Engineer: The target is a DUF3052 domain-containing protein from a freshwater metagenome.

Target sequence: MRMGFAAGELILEVGYGPDCDDVLRSEISKITGTQLIDGQTTEVVDAVILWWREGDGDLVDELMDALTYLTETGPIWVLTPKLGRDGHVDSSEIQDAAPIAGLSQTSTLALAKDWVGTRLVARKAGKR

Starting nanobody, numbered sequentially: EVQLVESGGGLVQAGGSLRLSCVASGITVEENSMAWYRQPPGNERDWVATILDEETFYADSVKGRFTVSRDNAKNTLYLQMNSLEPEDTATYYCWDDDDEIWGQGTLVTVSS

This is the structural model for those sequences.
């Protein structure tokens, strides 16, 4: 699995729906040995998976919400439909939103048949 | 059998430019998510750029200086590197994200 997850990690899933890729979700759970946590957790998580489509709202607000659940170093994986699919999100929208939310884009991968994953990580304090 | 063969690396002075090539066989670069990574000496492999379905994505450190592109007729992925800096010194790897295959790498050394 190219997302870098490890056994025992807790993963919050946001935006799950019928268009999502259940094979990818199963692969992640096999690696971590944990179930993906839905949006009603009070636990601090090691990573967030955000399924995001055009029309879903304000990406910056959603990234800021996700950060409240995360460890300081945990990634947010923003999963968006590929070009030509319903709900496709231009790469520029993610690139523009990430810095506003205090995040850096660290990779982009084709994670599933219809989905691109963009890995975002909080900028490290004291990186000067 | 999928194979990726990088070329175009070399020694270049700071401020210079290089274009790296990655010739693919066994896949069609047009249909796959393709990327460039780099490994600076003594460091881990870092993501540089991705191209998928005519969309391009860049690491913050190279945005505006590097351009990823492809020539589908030649089944070749390119990385145009401009305004090179000593910190760009690394072995650059072509990556086929769909098949999870690395190329052999091509060394870029940027001297001050």
């Amino acid at each position: 699995m190219r997302m870098g997850f490890a056994a025992g990690e807790l993963i919050l899933e946001v935006g799950y729906g019928p268009d999502c890729d259940d094979v990818l979700r199963s692969e992640i759970s096999k690696i971590t040995g944990t179930q993906l946590i839905d949006g009603q957790t009070t636990e601090v998580v090691d990573a967030v998976i955000l399924w995001w489509r055009e029309g879903d709202g304000d990406l910056v607000d959603e990234l800021m919400d996700a950060l409240t659940y995360l460890t300081e170093t945990g990634p947010i994986w923003v999963l968006t439909p590929k070009l030509g699919r319903d709900g496709h999100v231009d790469s520029s929208e993610i690139q523009d939103a990430a810095p506003i939310a205090g995040l850096s884009q660290t990779s982009t991968l084709a994670l599933a048949k219809d989905w691109v994953g963009t890995r975002l990580v909080a900028r490290k304090a004291g990186k000067r | 059998e999928v194979q990726l063969v990088e070329s175009g690396g070399g020694l270049v002075q700071a401020g210079g430019s290089l274009r790296l090539s990655c010739v693919a066989s066994g896949i069609t670069v047009e249909e796959n998510s393709m990327a460039w990574y780099r490994q600076p000496p003594g460091n881990e492999r870092d993501w540089v750029a991705t191209i998928l379905d005519e969309e391009t994505f860049y690491a913050d450190s190279v945005k505006g200086r590097f351009t990823v592109s492809r020539d589908n007729a030649k089944n070749t992925l390119y990385l145009q590197m401009n305004s090179l800096e000593p910190e760009d010194t690394a072995t650059y790897y072509c990556w086929d994200d769909d098949d999870e295959i690395w190329g052999q790498g091509t060394l870029v050394t940027v001297s001050s």

Analyst: All structures and binding outcomes here are computational predictions, not measurements.

Engineer: What do W95D and D97N do in the nanobody's CDR3?

Analyst: Predicted affinity is higher, and this variant becomes the baseline. Trp95 only grazes the target's Arg2 and Leu109, whereas Asp95 forms a salt bridge with Arg2. Asn97 gives up Asp97's bridge to that arginine but keeps its hydrogen bonds to Arg2 and the backbone of Ala110. The charge pairing effectively moves, though neither substitution can be credited alone.

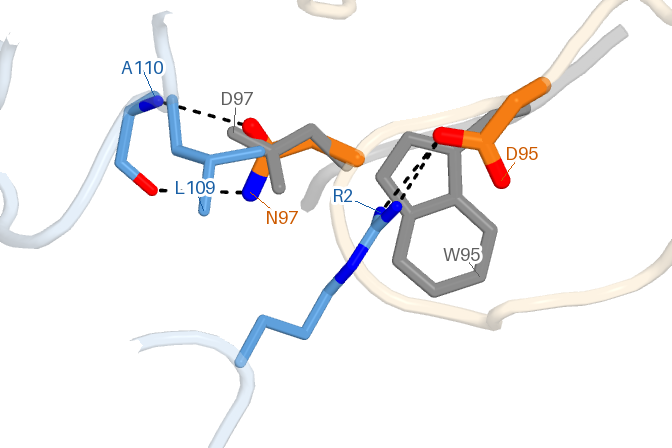
W95D and D97N near target Arg2, Leu109 and Ala110, with old side chains gray, new ones orange and target residues blue. Only one of the repeated predictions is pictured each time, with dashes for its possible hydrogen bonds; the text follows the consensus of the predictions, so the two can differ.

Engineer: How about S33M in CDR1 with E55D in CDR2?

Analyst: Predicted affinity is much lower. Met33 reaches the target's Thr108, Leu109, Ala110 and Val116, where serine hardly made contact. But the shorter Asp55 loses hydrogen bonds to the target's His88 and Ser91 while staying near the like-charged Asp90. The binder's Thr50 also loses its bond to the target backbone. The added packing apparently cannot cover these losses.

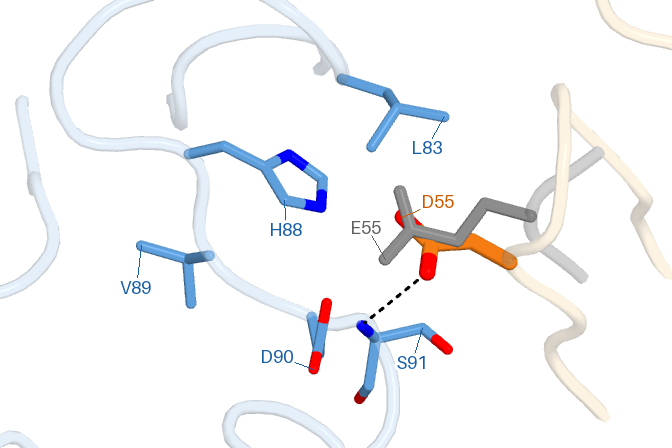
E55D beside target His88, Asp90 and Ser91.

Engineer: And F57S in CDR2 together with N97D?

Analyst: That pair lowers predicted affinity. Phe57 rests against the target's Ser91 and Thr108, which the small serine only brushes. Asp97 retains neither of Asn97's hydrogen bonds, so both sites loosen and either could be responsible.

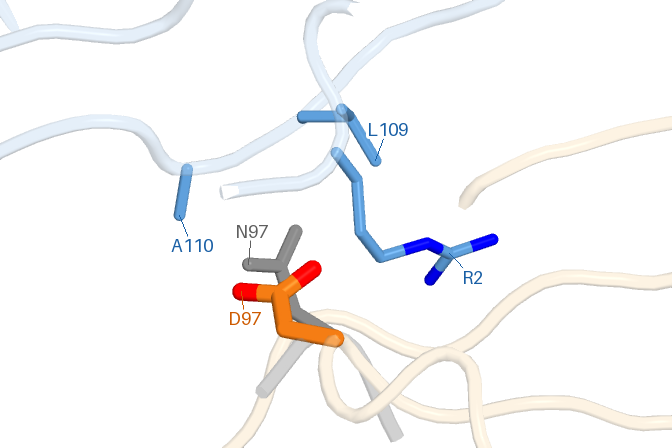
N97D with target Arg2, Leu109 and Ala110.

Engineer: What happens with L52V in CDR2?

Analyst: Predicted affinity is higher, making this the new baseline. Valine keeps leucine's contacts with the target's Lys82 and Val116 and adds Ala110. Nearby, the binder's Asp53 gains a salt bridge to target Arg85, and its Glu55 settles against target Leu83 and His88. A shorter hydrophobic side chain may let the whole loop sit more snugly.

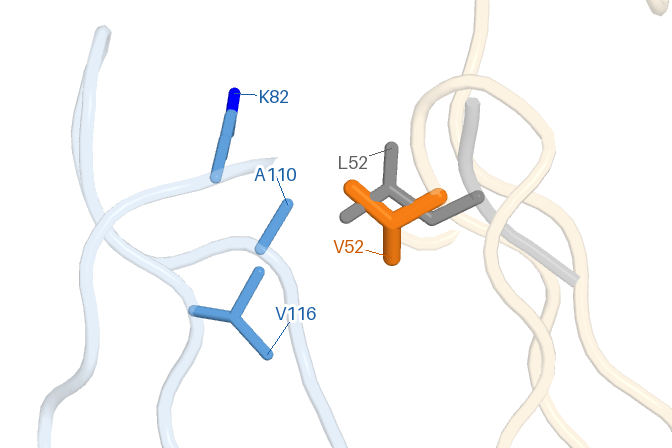
L52V among target Lys82, Ala110 and Val116.

Engineer: What about N97Y?

Analyst: Predicted affinity falls sharply. Tyrosine lies against the target's Arg2, Leu109 and Ala110, but the hydrogen bonds to Arg2 and the Ala110 backbone disappear. The ring seems a poor substitute for a compact polar group at this strand.

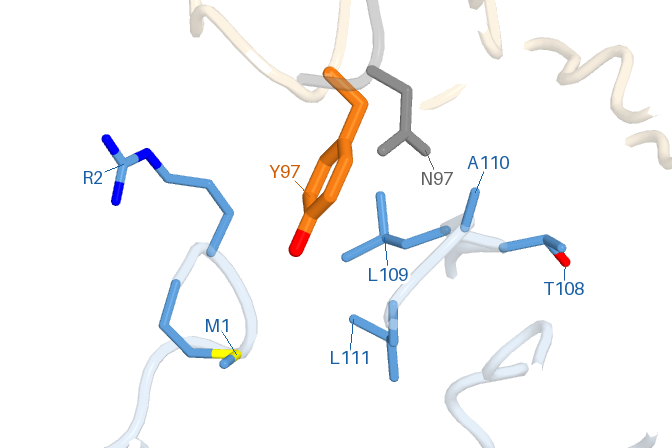
N97Y near target Arg2, Leu109 and Ala110.

Engineer: Suppose T50E in CDR2 is combined with D96G in CDR3.

Analyst: Predicted affinity is far lower, and no reliable binding arrangement emerges. In the baseline, Thr50 nestles against the target's Thr108 and hydrogen-bonds to its backbone, while Asp96 scarcely meets target Arg2. A long, charged glutamate might not fit there, and glycine might loosen CDR3, but both explanations are conjecture.

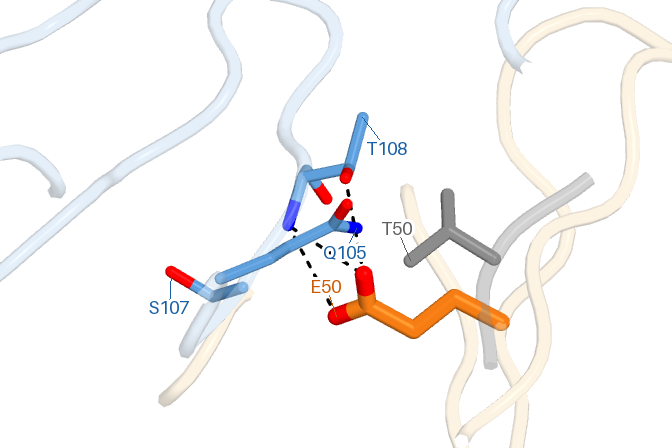
T50E beside target Gln105, Ser107 and Thr108.

Engineer: How does V52L fare with E100W in CDR3?

Analyst: Much lower predicted affinity results. Leu52 keeps only Val116 among valine's target partners, and the bridge from binder Asp53 to target Arg85 goes, consistent with the earlier preference for valine. Trp100 still touches the target's Arg2 but cannot replace glutamate's salt bridge, a likely additional cost.

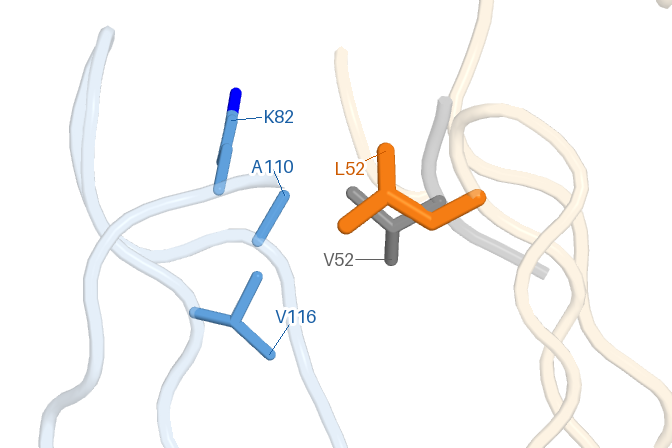
V52L with target Lys82, Ala110 and Val116.

Engineer: What comes of D96Y and N97D?

Analyst: Predicted affinity is lower. Neither new residue holds a stable contact with the target. Asp96 had little to lose, but Asn97 supplied hydrogen bonds and packing around the target's Arg2, Leu109 and Ala110. That loss is the more obvious suspect, although the tyrosine could also disturb the loop.

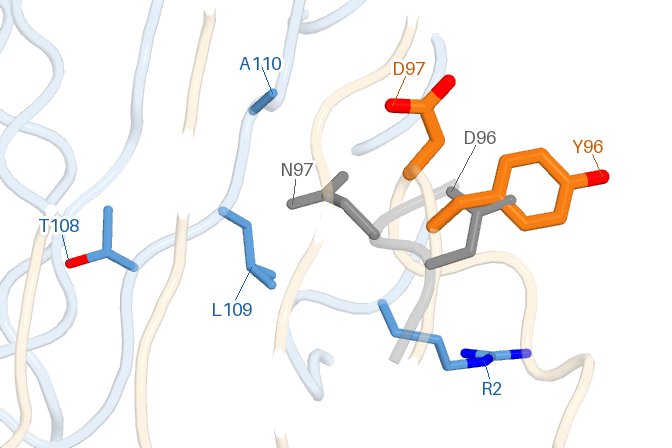
D96Y and N97D near target Arg2, Leu109 and Ala110.

Engineer: And E55T with N97I?

Analyst: Predicted affinity drops steeply, with the nanobody's placement left uncertain. Threonine is probably too short to reproduce Glu55's hydrogen bonds to the target's His88 and Ser91, and isoleucine lacks Asn97's hydrogen-bonding amide. The new contacts themselves cannot be established.

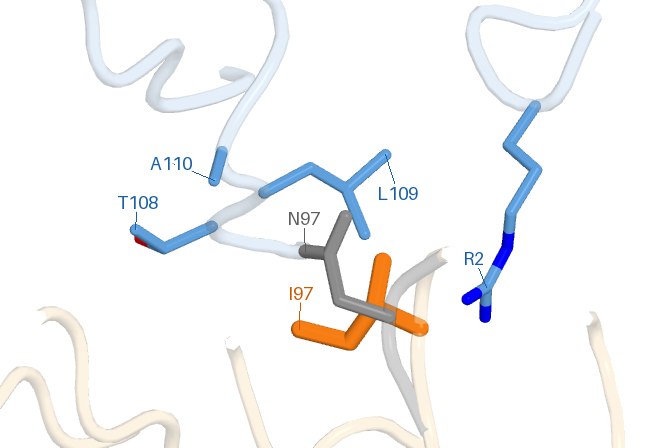
N97I near target Arg2, Leu109 and Ala110, with the variant laid onto the baseline's pose.

Engineer: What does N97W do alone?

Analyst: Predicted affinity is again much lower. Yet Trp97 keeps the hydrogen bonds to the target's Arg2 and Ala110 and extends its packing to Leu111. The only contact lost is the packing of binder Glu55 against target His88. The contacts do not really explain the drop. Taken with tyrosine, it suggests that bulk is unwelcome here even when the bonds survive.

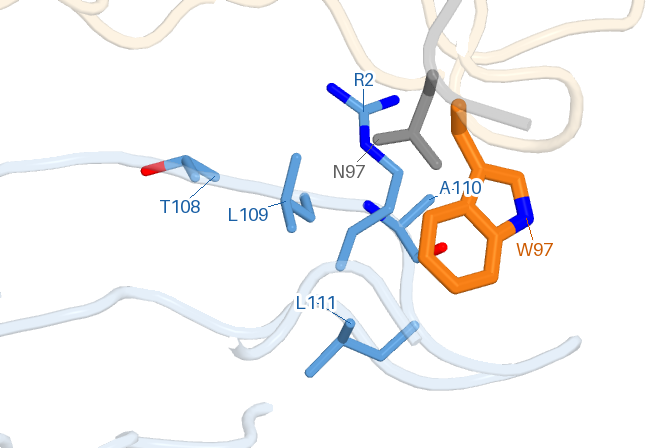
N97W beside target Arg2, Leu109, Ala110 and Leu111.

Engineer: How about F57L plus D98Y in CDR3?

Analyst: This variant has far lower predicted affinity and no dependable docked structure. Phe57 covers the target's Ser91, Thr108 and Val116, a surface that leucine may fill less well than a flat ring. Asp98 only skims target Ala110, but a tyrosine there could alter the loop. The two effects cannot be separated.

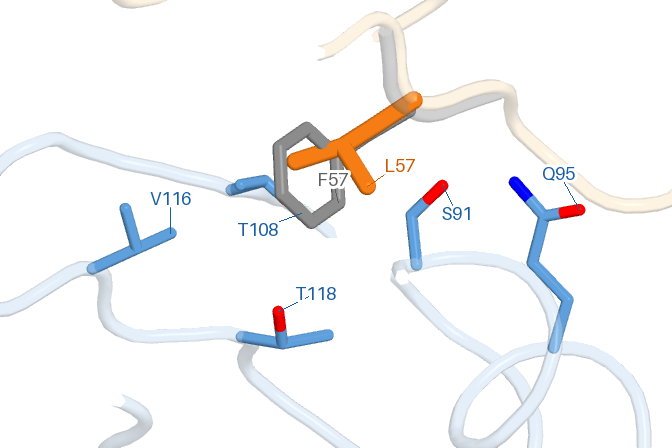
F57L near target Ser91, Thr108 and Val116, with the variant superposed on the baseline's pose.

Engineer: What if D96Y is paired with N97F?

Analyst: Predicted affinity goes down. Tyr96 finds no lasting partner, and Phe97 touches the target's Leu109 and Ala110 without asparagine's hydrogen bonds. The binder's Glu100 also loses its salt bridge to target Arg2, and its Val52 loses contact with Ala110. The added rings appear to cost polar interactions while offering little back.

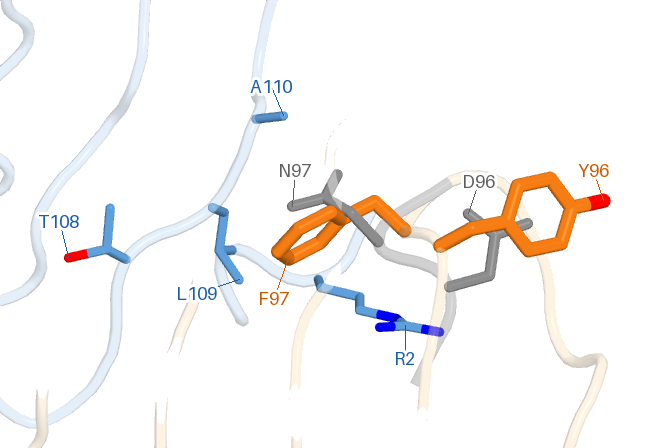
D96Y and N97F with target Arg2, Leu109 and Ala110.

Engineer: And E55W with D98Y?

Analyst: Predicted affinity is much lower, and the complex cannot be placed with confidence. Tryptophan replaces the glutamate that fits against the target's Leu83, His88 and Ser91, and may be too large for that spot. However, both variants containing D98Y lose a reliable pose, so the tyrosine is also suspect.

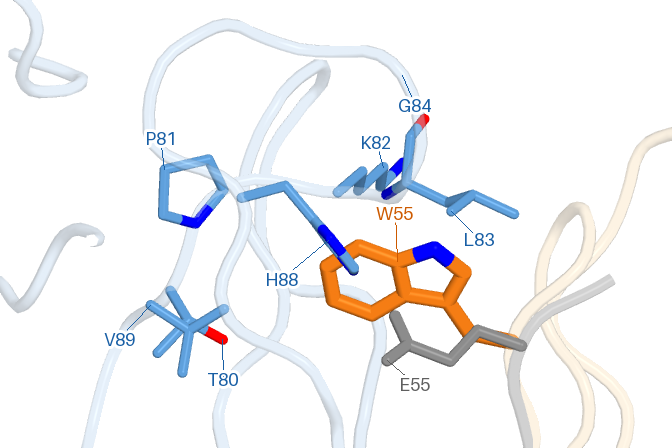
E55W near target Lys82, Leu83 and His88, with the variant laid onto the baseline's pose.

Engineer: What is the effect of V52D?

Analyst: It lowers predicted affinity greatly. Aspartate forms a salt bridge with the target's Lys82, but valine's packing against Lys82, Ala110 and Val116 goes, as does the bridge from binder Asp53 to target Arg85. Despite the nearby lysine, this site seems to favor a small nonpolar group, perhaps because a charge is costly to strip of water.

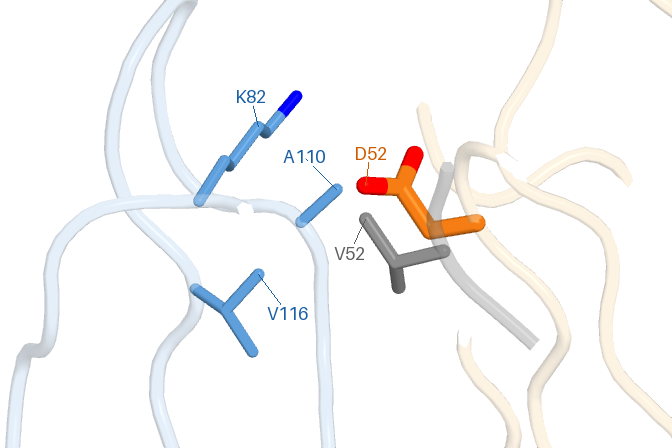
V52D among target Lys82, Ala110 and Val116.

Engineer: What about D53E in CDR2 with D95W?

Analyst: Predicted affinity is higher, and both substitutions enter the baseline. Glu53 keeps the salt bridge to the target's Arg85 with a longer side chain. The restored Trp95 trades a salt bridge for packing against target Arg2 and Leu109, while binder Thr56 loses a backbone hydrogen bond to target Ser91. Either the added reach or the packing could help. This also suggests that Asp95 was not essential to the first gain.

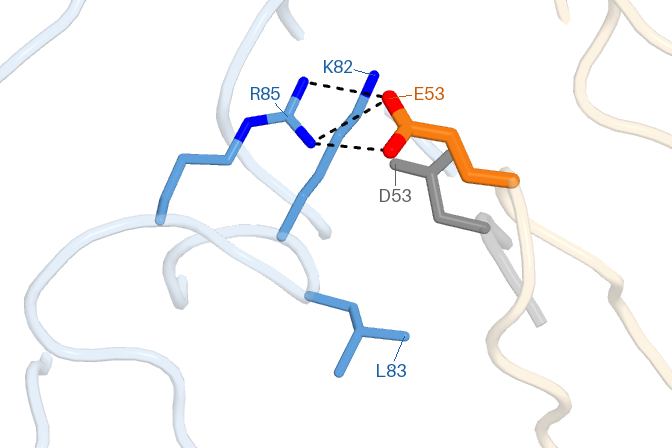
D53E beside target Lys82, Leu83 and Arg85.

Engineer: How do E53D and N97D compare with that?

Analyst: Predicted affinity is far lower. Asp53 still pairs with the target's Arg85, and Asp97 still bonds to the Ala110 backbone, though it no longer packs there. Elsewhere, the binder's Trp95, Glu55 and Lys63 lose interactions with target Arg2, Leu83 and Gln95, respectively. Contacts regained at target Ser91 apparently do not compensate.

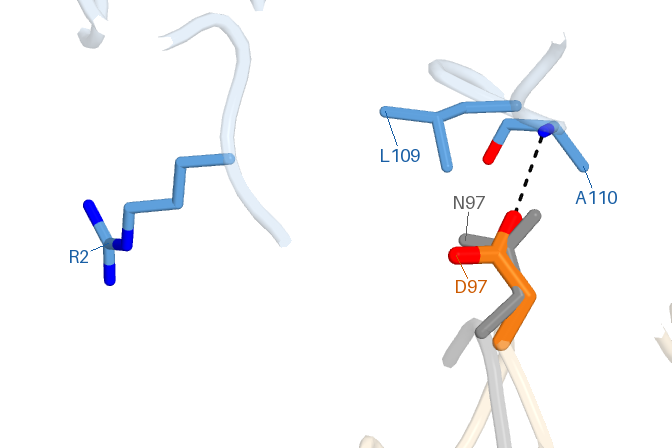
N97D near target Arg2, Leu109 and Ala110.

Engineer: And E53D with D98E?

Analyst: Lower predicted affinity follows. The salt bridge to the target's Arg85 persists, and Glu98 makes only a glancing contact with Ala110 where aspartate had nothing stable. These contacts do not account for the decline. Both variants containing E53D fare worse, which hints at a preference for glutamate without isolating it.

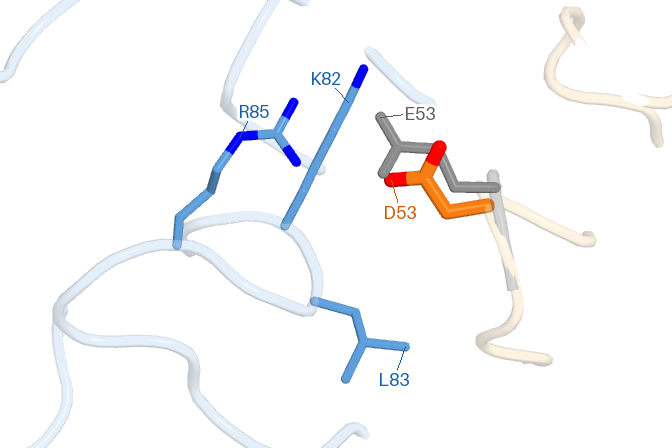
E53D with target Lys82, Leu83 and Arg85.

Engineer: What happens with E55R and N97G?

Analyst: Predicted affinity is much lower, with no trustworthy pose. Arginine might be expected to suit the target's nearby Asp90, but it replaces Glu55's hydrogen bond to His88 and brings positive charge toward Lys82. Glycine meanwhile removes the side chain that meets target Ala110. Either could be to blame.

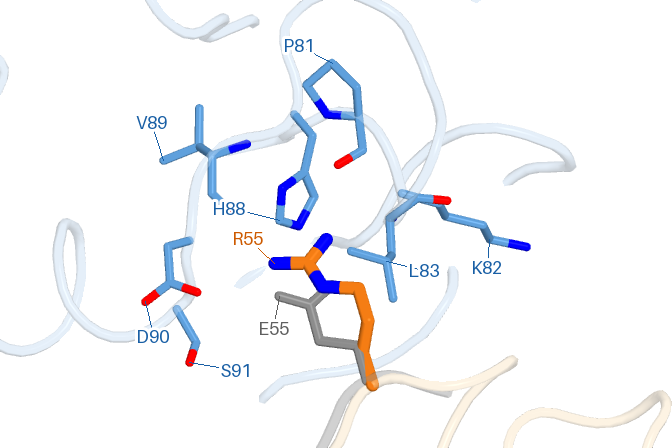
E55R near target Lys82, His88 and Asp90, with the variant superposed on the baseline's pose.

Engineer: How about W95R and N97W?

Analyst: Predicted affinity declines steeply. Arg95 has no stable target contact, plausibly because the target's Arg2 repels it, so tryptophan's packing is lost. Trp97 leans on Arg2 and no longer bonds to Ala110, and the binder's Glu100 loses its salt bridge to Arg2.

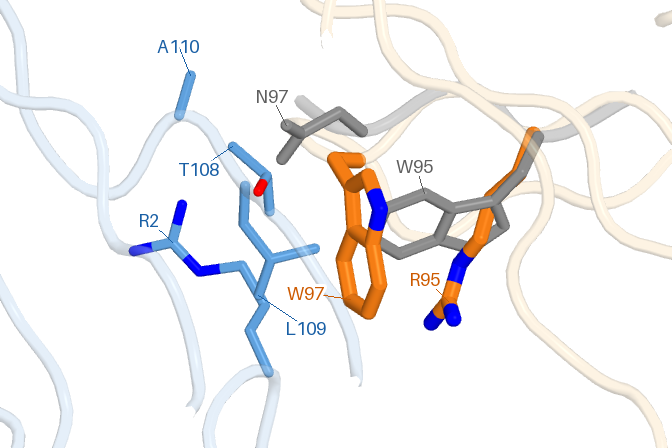
W95R and N97W beside target Arg2, Leu109 and Ala110.

Engineer: Which design comes out best overall?

Analyst: The baseline established by D53E and D95W. It differs from the start by L52V, D53E and D97N, with much higher predicted affinity and a confidently modelled interface.

Final sequence: EVQLVESGGGLVQAGGSLRLSCVASGITVEENSMAWYRQPPGNERDWVATIVEEETFYADSVKGRFTVSRDNAKNTLYLQMNSLEPEDTATYYCWDNDDEIWGQGTLVTVSS

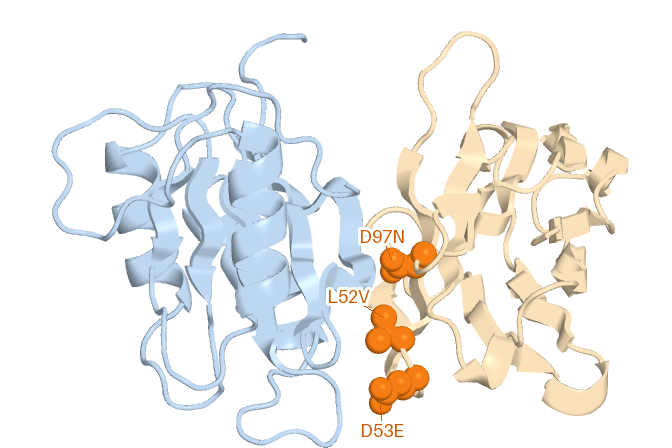
The final complex, with the target pale blue, the binder pale orange and side chains that differ from the start as orange spheres.

Engineer: So what does this target want from a binder?

Analyst: The predictions favor a close fit along its Gln105 to Ala110 strand. The binder's Trp47 packs along it, Thr50 bonds to the Thr108 backbone, and a compact, neutral Asn97 bonds to the Ala110 backbone. Framework Lys63 adds a hydrogen bond to target Gln95, although neither it nor Trp47 is varied.

In CDR2, they favor a small hydrophobic Val52 against target Lys82, Ala110 and Val116, and an aromatic Phe57 over Ser91, Thr108 and Val116. Glutamates at binder positions 53 and 55 reach target Arg85 and His88. In CDR3, Trp95 packs against target Arg2 while Glu100 pairs with its charge. The support for these choices at 50, 53, 55, 57, 95 and 100 comes only from combined substitutions.

The predictions most directly disfavor large rings at binder position 97 and leucine or aspartate at 52. Less directly, they argue against aspartate at 97, replacing Glu55, tyrosine at 98 and positive charge facing target Arg2. Extra packing or a new salt bridge is not enough when it disturbs the surrounding fit.